The surface this antibody covers is mostly helical, a mix of glycines, hydrophobic side chains and charged groups, with a bit of strand and loop alongside. It belongs to a phage tail assembly chaperone from Roseovarius. Nothing here rests on measurement: every structure and every effect on binding is predicted.

The target sequence: MTSFRFNPRPTTWVTVRLNVPAEDGPQVQTFRAKFLILPQEERNRLGTLDGKAGLEQVWLDWQEIADVDGKPIPYSDALRAELLEFDYVLLGVADAYARAMMGIEAKN

The starting antibody Fv: VH: EVKLVESGGGLVKPGGSLKLSCAASGFTSPFSYMSWVRQSPEKRLEWVAEVLVLFGLKYYPDTVTGRFTISRDNAKNILYLEMSSLRSEDTAMYYCTRGGLGDDSFQIPMYWGQGTLVTVSA VL: DILLTQSPASLSASVGETVTITCRASENIGNNLAWYQQKQGKSPQLLVYNSHRHREGVPSRFSGSGSDTQFSLKINTLQPEDFGTYYCQHYYLSGFTFGGGTKLEIK

Predicted starting complex, target first:
């Protein structure tokens, strides 16, 4: 048993599922995203931002994103911004964050 | 329990505007999807707007893009649909919906209101 | 866009019969298909999602199956309350698509 240790900026890793458009129908592809867990009042503030701006405040890192040749692409703020211009990425990341926060909220 | 109540429907002339409301109660999470789905007189169902509430991410089919706007008042728990440049083919029963809370039901319209009728006629 | 084609468009059956309604997707959609029941004058009600999973409270006589492009809803031993219209529905990326419906009438 470990004593409670307060982290004012807790984070979590979750799987993001993307519905990637493909010729034979949608293809599910996944990666791992590191998200910032915000206090309730800060989460309410996210609802006043547009989706890209809100996600850029809470999407901190990733793993398992690769280019077309399968080469891993490391996290960068610039590439995060580029990825979020694609609607299927924006929706997939936002969906993953919402699910993660509901898991934390559902304990109530 | 989740309860959705639509209002604001009515008769409008082609080219007119109308604003629908959906009052949500029993809904305490800001993380759900909400949407508007319409049913034509021929009973065809069509999604016309969707929002992921937390981020205000809004999506529309081409049939209504530029004419319809979904929005939400988080403090009052009210979802809106602003409709402009209305056409006769927009005549339908308009339903407000909310997604489920389970991992595999999250995006699927699970809760539906009773609907509000919009009639576009000269 | 993904097109959902339901068949038959209408169906007459007697209480106690078993019926099957089909839904075909224009593209592979995995198991991302739901079934709704709509009774006269009411809003649609979710019965089945992910092709085969029941919403809580749905009777076991309803059975969803299929994957990829071919899906069906089987209703065993029809009851009087089962008559109405059935819609399949797919969620994809943003928004969702409904089939044209199958009207189930009492014979």
């Amino acid at each position: 048993m470990t004593s409670f240790r307060f982290n004012p900026r807790p984070t979590t890793w979750v799987t993001v599922r993307l519905n990637v458009p493909a010729e034979d129908g949608p293809q599910v592809q996944t990666f791992r995203a590191k998200f910032l867990i915000l206090p309730q009042e800060e989460r309410n503030r996210l609802g006043t931002l547009d989706g890209k701006a809100g996600l850029e405040q809470v999407w901190l890192d990733w793993q398992e994103i690769a280019d077309v040749d399968g080469k891993p692409i490391p996290y960068s703020d610039a590439l995060r911004a580029e990825l979020l211009e694609f609607d299927y990425v924006l929706l997939g990341v936002a969906d993953a964050y919402a699910r993660a926060m509901m898991g934390i909220e559902a304990k109530n | 329990e989740v309860k959705l109540v639509e209002s604001g429907g009515g008769l409008v002339k082609p080219g007119g505007s109308l604003k629908l409301s959906c009052a949500a109660s029993g809904f305490t999470s800001p993380f759900s999807y909400m949407s508007w789905v319409r049913q034509s007189p021929e009973k065809r169902l069509e999604w016309v707007a969707e929002v992921l509430v937390l981020f205000g991410l809004k999506y529309y089919p081409d049939t209504v893009t530029g004419r319809f706007t979904i929005s939400r008042d988080n403090a009052k728990n009210i979802l809106y649909l602003e409709m402009s440049s209305l056409r006769s083919e927009d005549t339908a029963m308009y339903y407000c919906t909310r997604g489920g809370l389970g991992d595999d039901s999250f995006q699927i319209p699970m809760y539906w209101g009773q609907g509000t009728l919009v009639t576009v006629s000269a | 866009d993904i097109l959902l084609t339901q068949s038959p468009a209408s169906l007459s059956a007697s209480v106690g019969e078993t019926v099957t309604i089909t839904c075909r997707a224009s593209e592979n959609i995995g198991n991302n298909l739901a079934w709704y029941q709509q009774k006269q004058g009411k809003s649609p009600q979710l019965l089945v999602y992910n092709s085969h999973r029941h919403r809580e409270g749905v009777p076991s006589r309803f059975s969803g199956s299929g994957s990829d492009t071919q899906f069906s809803l089987k209703i065993n031993t029809l009851q009087p309350e089962d008559f109405g219209t059935y819609y399949c529905q797919h969620y994809y990326l943003s928004g969702f698509t409904f089939g044209g419906g199958t009207k189930l009438e009492i014979k």

H: and L: mark the binder's heavy and light chains, and residues without a prefix are the target's. Numbering is sequential along each chain and follows no antibody scheme.

The starting design is our first lead. Mutant L:Y92→W enlarges a CDR-L3 aromatic that rests against the target's loop residue P26. Predicted binding is preserved. The tryptophan lies against N19 and V28 instead, apparently an even trade, so the tyrosine stays.

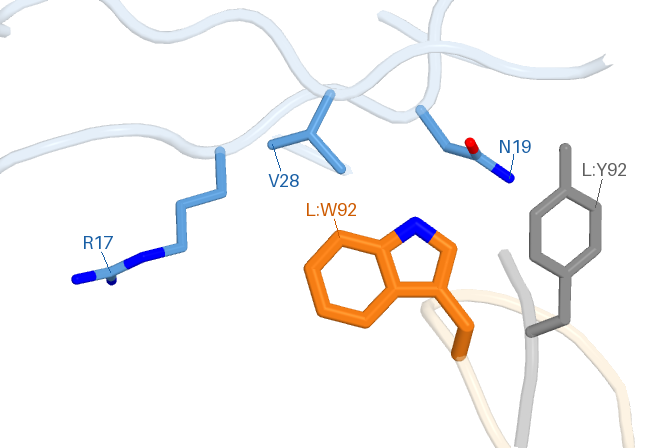
L:Y92→W near R17, N19 and V28, with the old binder laid onto the new pose, the old side chain gray, the new one orange and target residues blue. These views use one predicted model apiece and draw its polar contacts as dashes; the discussion ignores those that don't recur across predictions.

Next comes H:L52→D/H:F106→L/L:Y91→S. H:L52 in CDR-H2 touches A94, H:F106 in CDR-H3 covers A98, R99 and M102, and L:Y91 has no consistent target contact. The predicted effect is much weaker binding, and the complex can no longer be placed reliably. An aspartate against nonpolar A94 is a plausible culprit, but the mutations can't be separated.

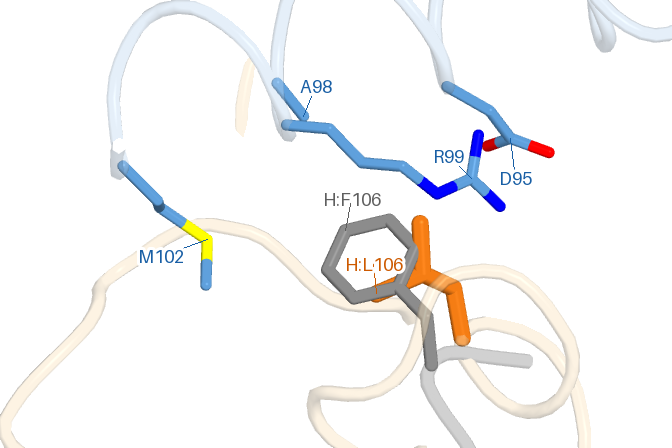
H:F106→L with D95, A98, R99 and M102.

H:Y33→Q replaces a CDR-H1 tyrosine that both leans on D95 and hydrogen-bonds to it. The binder is expected to show a large loss in affinity, again with no dependable pose. Glutamine can donate hydrogen bonds too, so the tyrosine's reach and rigid ring probably matter.

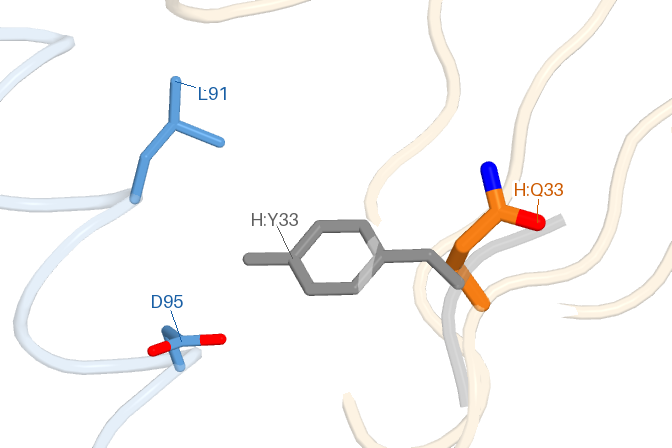
H:Y33→Q with L91 and D95.

H:F55→W/H:Y59→L changes two CDR-H2 aromatics. H:F55 sits against G51, G54, L55, A94 and Y97, while H:Y59 meets L91. Modeling suggests that the binder gains affinity, and this becomes the current lead.

The tryptophan extends to L46, G47 and D50 and hydrogen-bonds to the L46 backbone, while H:L59 only grazes L91. Elsewhere, H:L52 and L:L93 add contacts and H:D103 loses its salt bridge to R99. Glycines leave a helix's backbone exposed, which should suit a broad ring with an NH donor, though neither mutation is tried alone.

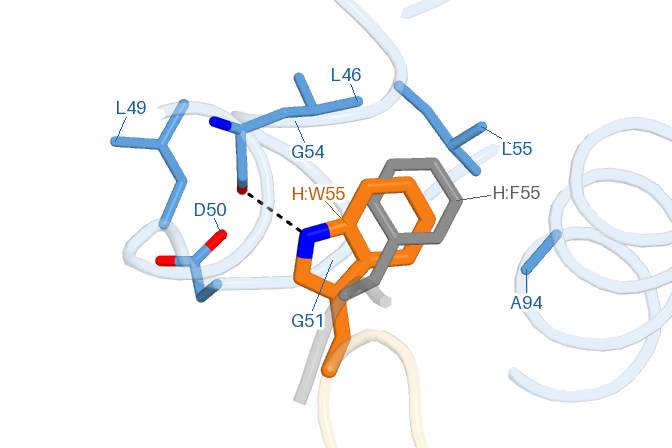
H:F55→W with L46, L49, D50, G51, G54, L55 and A94.

Mutant H:L57→R/H:L101→D puts charges in place of two leucines, H:L57 on L90 and L91, and H:L101 on M102. Predicted binding is sharply diminished, and no trustworthy pose emerges. Either charge could be costly, since both replace side chains that cover hydrophobic surface.

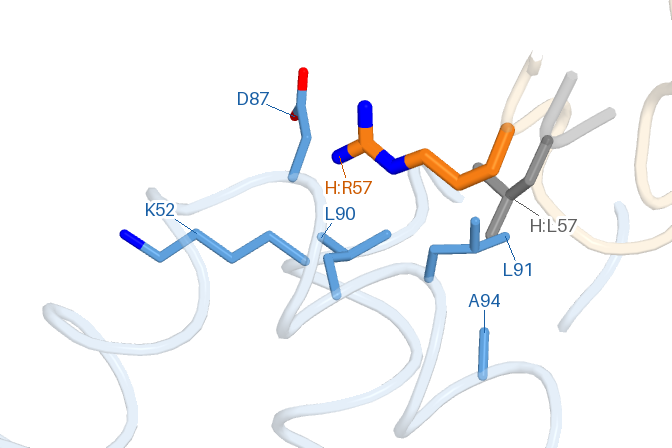
H:L57→R with K52, D87, L90, L91 and A94.

L:S94→T adds a methyl group to a CDR-L3 serine that hydrogen-bonds to N19. The predicted effect is that binding gets neither stronger nor weaker. The threonine touches L91 instead, perhaps making up for the lost bond, and the lead keeps its serine.

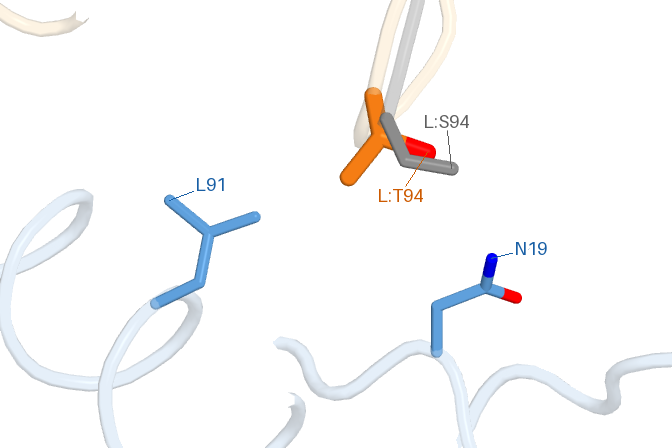
L:S94→T with N19 and L91.

H:D103→W swaps a CDR-H3 aspartate that now only brushes R99. The binder is expected to lose affinity relative to the current lead. The new residue contacts M102 and G103, and its backbone hydrogen-bonds to R99, but H:L101 leaves M102 and H:F106 leaves A98. The bulky ring seems to win its place at its neighbors' expense.

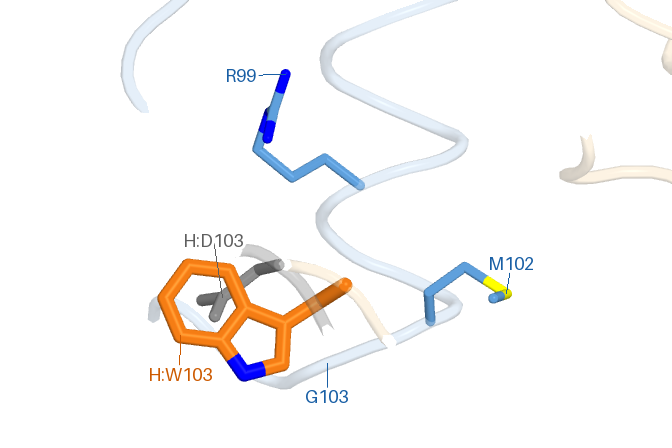
H:D103→W with R99, M102 and G103.

H:S29→M/H:W55→H alters a CDR-H1 serine hydrogen-bonded to E105, along with the tryptophan on the glycine-rich patch. Modeling suggests a loss of affinity. The pose shifts, the methionine finds no steady partner, and the histidine keeps to G51 and A94, with a backbone hydrogen bond to G51. The salt bridge from H:D103 to R99 returns without rescuing the design. The smaller ring is a reasonable suspect, but the serine's lost bond may count too.

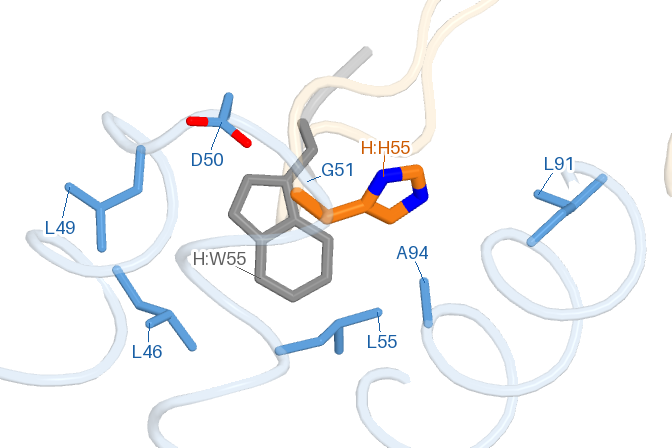
H:W55→H with L46, L49, D50, G51, L55, L91 and A94.

Mutant H:L57→A/H:D103→E shortens the leucine on L90 and L91 and lengthens the aspartate beside R99. Predicted binding is diminished. The alanine still reaches both leucines, and the glutamate touches M102 while H:L101 loses it. Alanine presumably buries less of the hydrophobic patch, though the blame can't be assigned to one mutation.

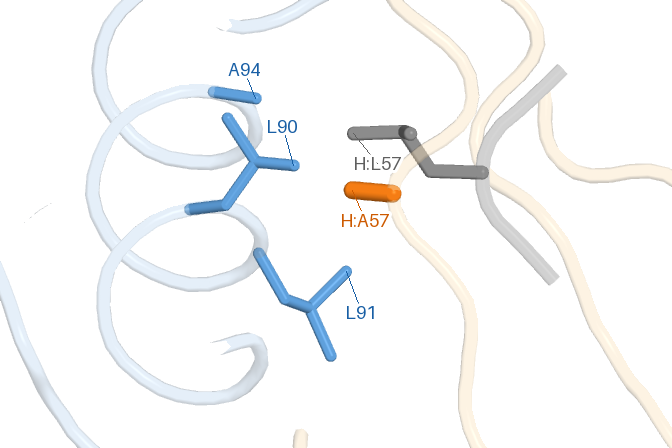
H:L57→A with L90, L91 and A94.

H:F106→T removes the ring that spans A98, R99 and M102. The predicted effect is stronger binding, and this mutant takes over as lead. The threonine touches only M102, but H:S29 now meets M102 as well, and H:W55 picks up Y97. A smaller side chain may let the other loops settle more snugly. In hindsight, losing the phenylalanine is unlikely to explain the earlier triple mutant by itself.

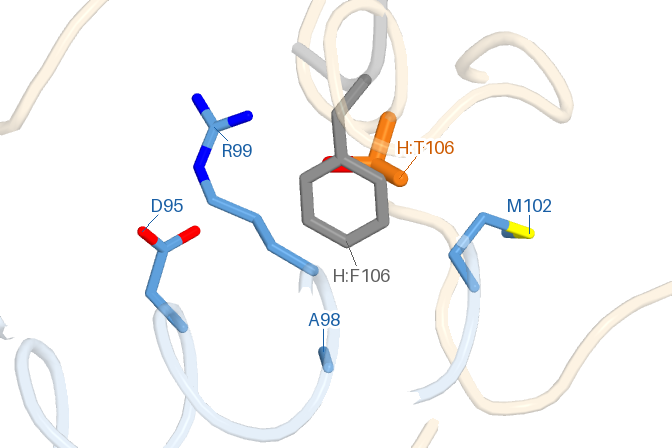
H:F106→T with D95, A98, R99 and M102.

H:Y33→N/H:L57→N/L:Y92→R changes the hydrogen-bond partner of D95, the leucine on L90, and a tyrosine that now lies against R17 and R99. The binder is expected to show a steep loss in affinity, and its pose becomes uncertain. Each mutation has a possible cost: asparagine is too short to mimic H:Y33, it is polar where H:L57 was hydrophobic, and the arginine brings positive charge toward two target arginines.

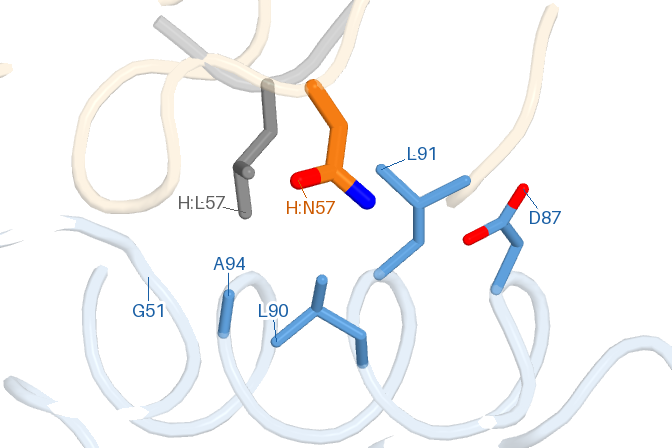
H:L57→N with G51, D87, L90, L91 and A94, the mutant laid onto the earlier design's pose.

In H:K58→I/H:D103→E/L:Y92→D, the CDR-H2 lysine has no regular target contact. The aspartate touches G103 and bonds to R99 through its backbone, and the tyrosine rests on R17 and R99. Modeling suggests a gain in affinity, and all three mutations carry forward.

H:I58 also stays off the target, H:E103 keeps the aspartate's contacts and lies along R99, and L:D92 just skims N19. L:S94 regains its bond to N19, while H:Q107 loses one to R99. A more negative binder may suit these target arginines, but no mutation earns individual credit, and H:D103→E also appeared in a mutant predicted to lose affinity.

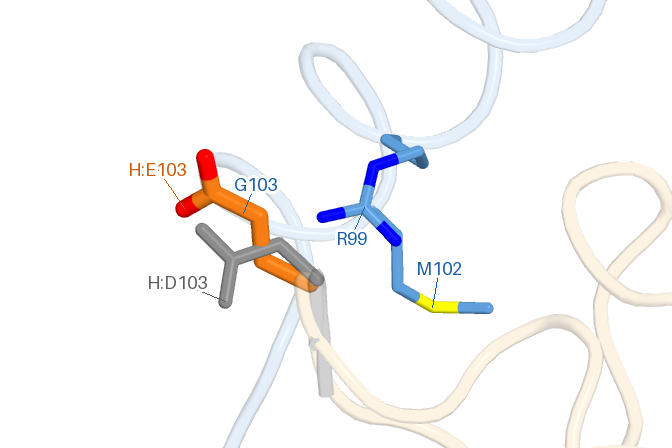
H:D103→E with R99, M102 and G103.

Mutant H:Y33→R puts a positive charge in place of the tyrosine hydrogen-bonded to D95. Predicted binding is greatly diminished, even though the arginine forms a salt bridge with D95. As with glutamine, a flexible polar side chain seems a poor substitute for the ring.

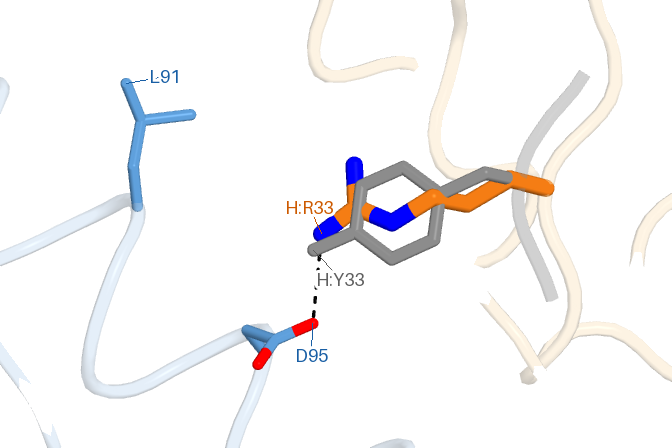
H:Y33→R with L91 and D95.

H:S29→A strips the hydroxyl from the serine touching M102. The computed effect is weaker binding. The alanine gives up M102 and makes only a glancing contact with E105. The hydroxyl may help position this loop, which would also fit the methionine mutant.

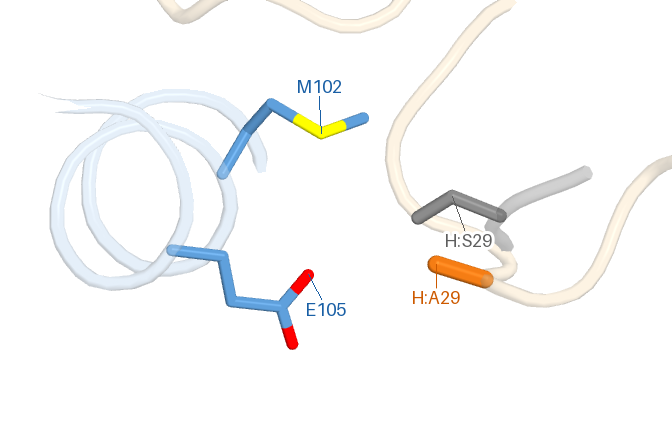
H:S29→A with M102 and E105.

H:F31→Y adds a hydroxyl to the CDR-H1 ring set among A98, M101, M102 and E105. The binder is expected to gain affinity, making this the current lead. The tyrosine keeps all those contacts and hydrogen-bonds to R43. The benefit probably comes from adding a polar bond without giving up any packing.

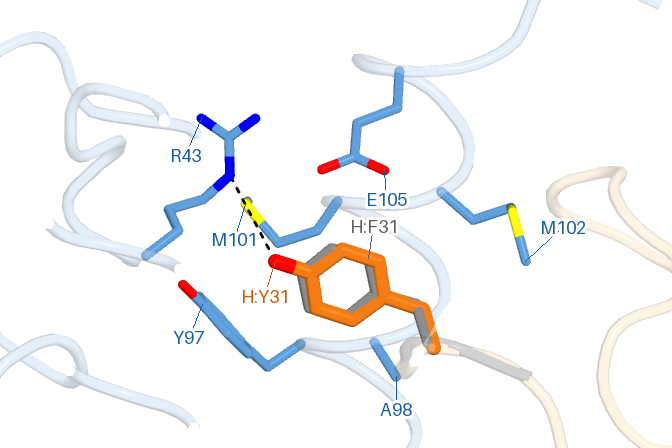
H:F31→Y with R43, Y97, A98, M101, M102 and E105.

H:Y33→R is now tried on this new lead, where the tyrosine still bonds to D95. Modeling suggests a loss of affinity, clear but less severe than before. The salt bridge forms again, and again seems not to make up for the tyrosine.

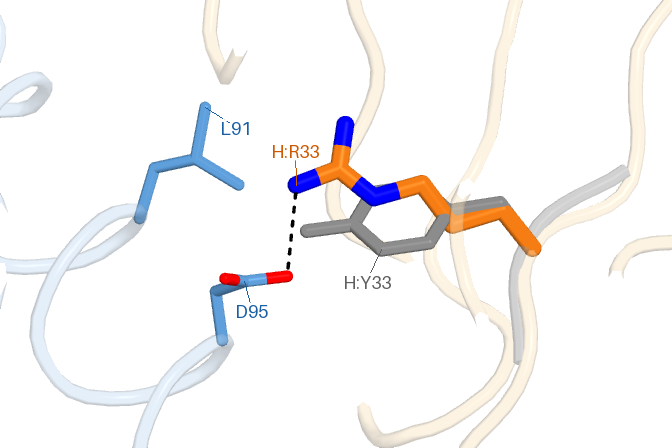
H:Y33→R with L91 and D95.

The best design overall therefore carries H:F31→Y/H:F55→W/H:K58→I/H:Y59→L/H:D103→E/H:F106→T/L:Y92→D. It is predicted to bind far better than the starting antibody, with a confidently modeled interface.

Its sequence: VH: EVKLVESGGGLVKPGGSLKLSCAASGFTSPYSYMSWVRQSPEKRLEWVAEVLVLWGLILYPDTVTGRFTISRDNAKNILYLEMSSLRSEDTAMYYCTRGGLGEDSTQIPMYWGQGTLVTVSA VL: DILLTQSPASLSASVGETVTITCRASENIGNNLAWYQQKQGKSPQLLVYNSHRHREGVPSRFSGSGSDTQFSLKINTLQPEDFGTYYCQHYDLSGFTFGGGTKLEIK

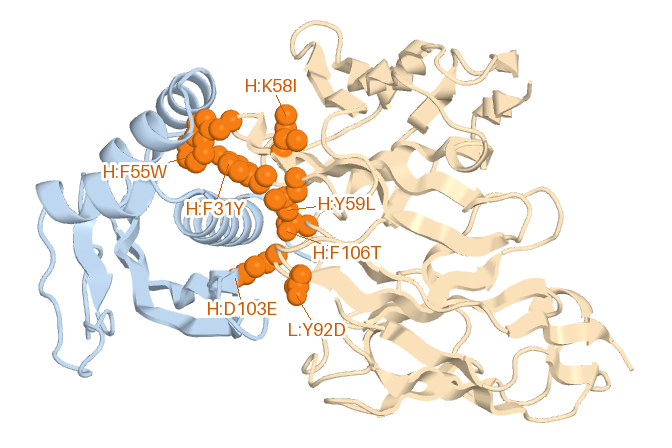
The whole final complex, with the target pale blue, the binder pale orange and side chains that differ from the start as orange spheres.

So what does this target want? The predictions favor an interface built on heavy-chain aromatics that also make hydrogen bonds: tyrosine at H:31 for the methionine patch and R43, tyrosine at H:33 for D95, and tryptophan at H:55 for the glycine-rich surface and L46 backbone. Around them, they favor leucines at H:52 and H:57 over A94, L90 and L91, and a small serine at H:29 and threonine at H:106 beside M102. An acidic residue at H:103 suits the spot by R99, while L:92 and L:94 tolerate some variation.

The same predictions argue against replacing H:Y33, even for a salt bridge, and against a bulky ring at H:103. With less certainty, since these mutations came in groups, they also disfavor shrinking H:W55 or putting polar and charged side chains where the binder's leucines meet hydrophobic surface.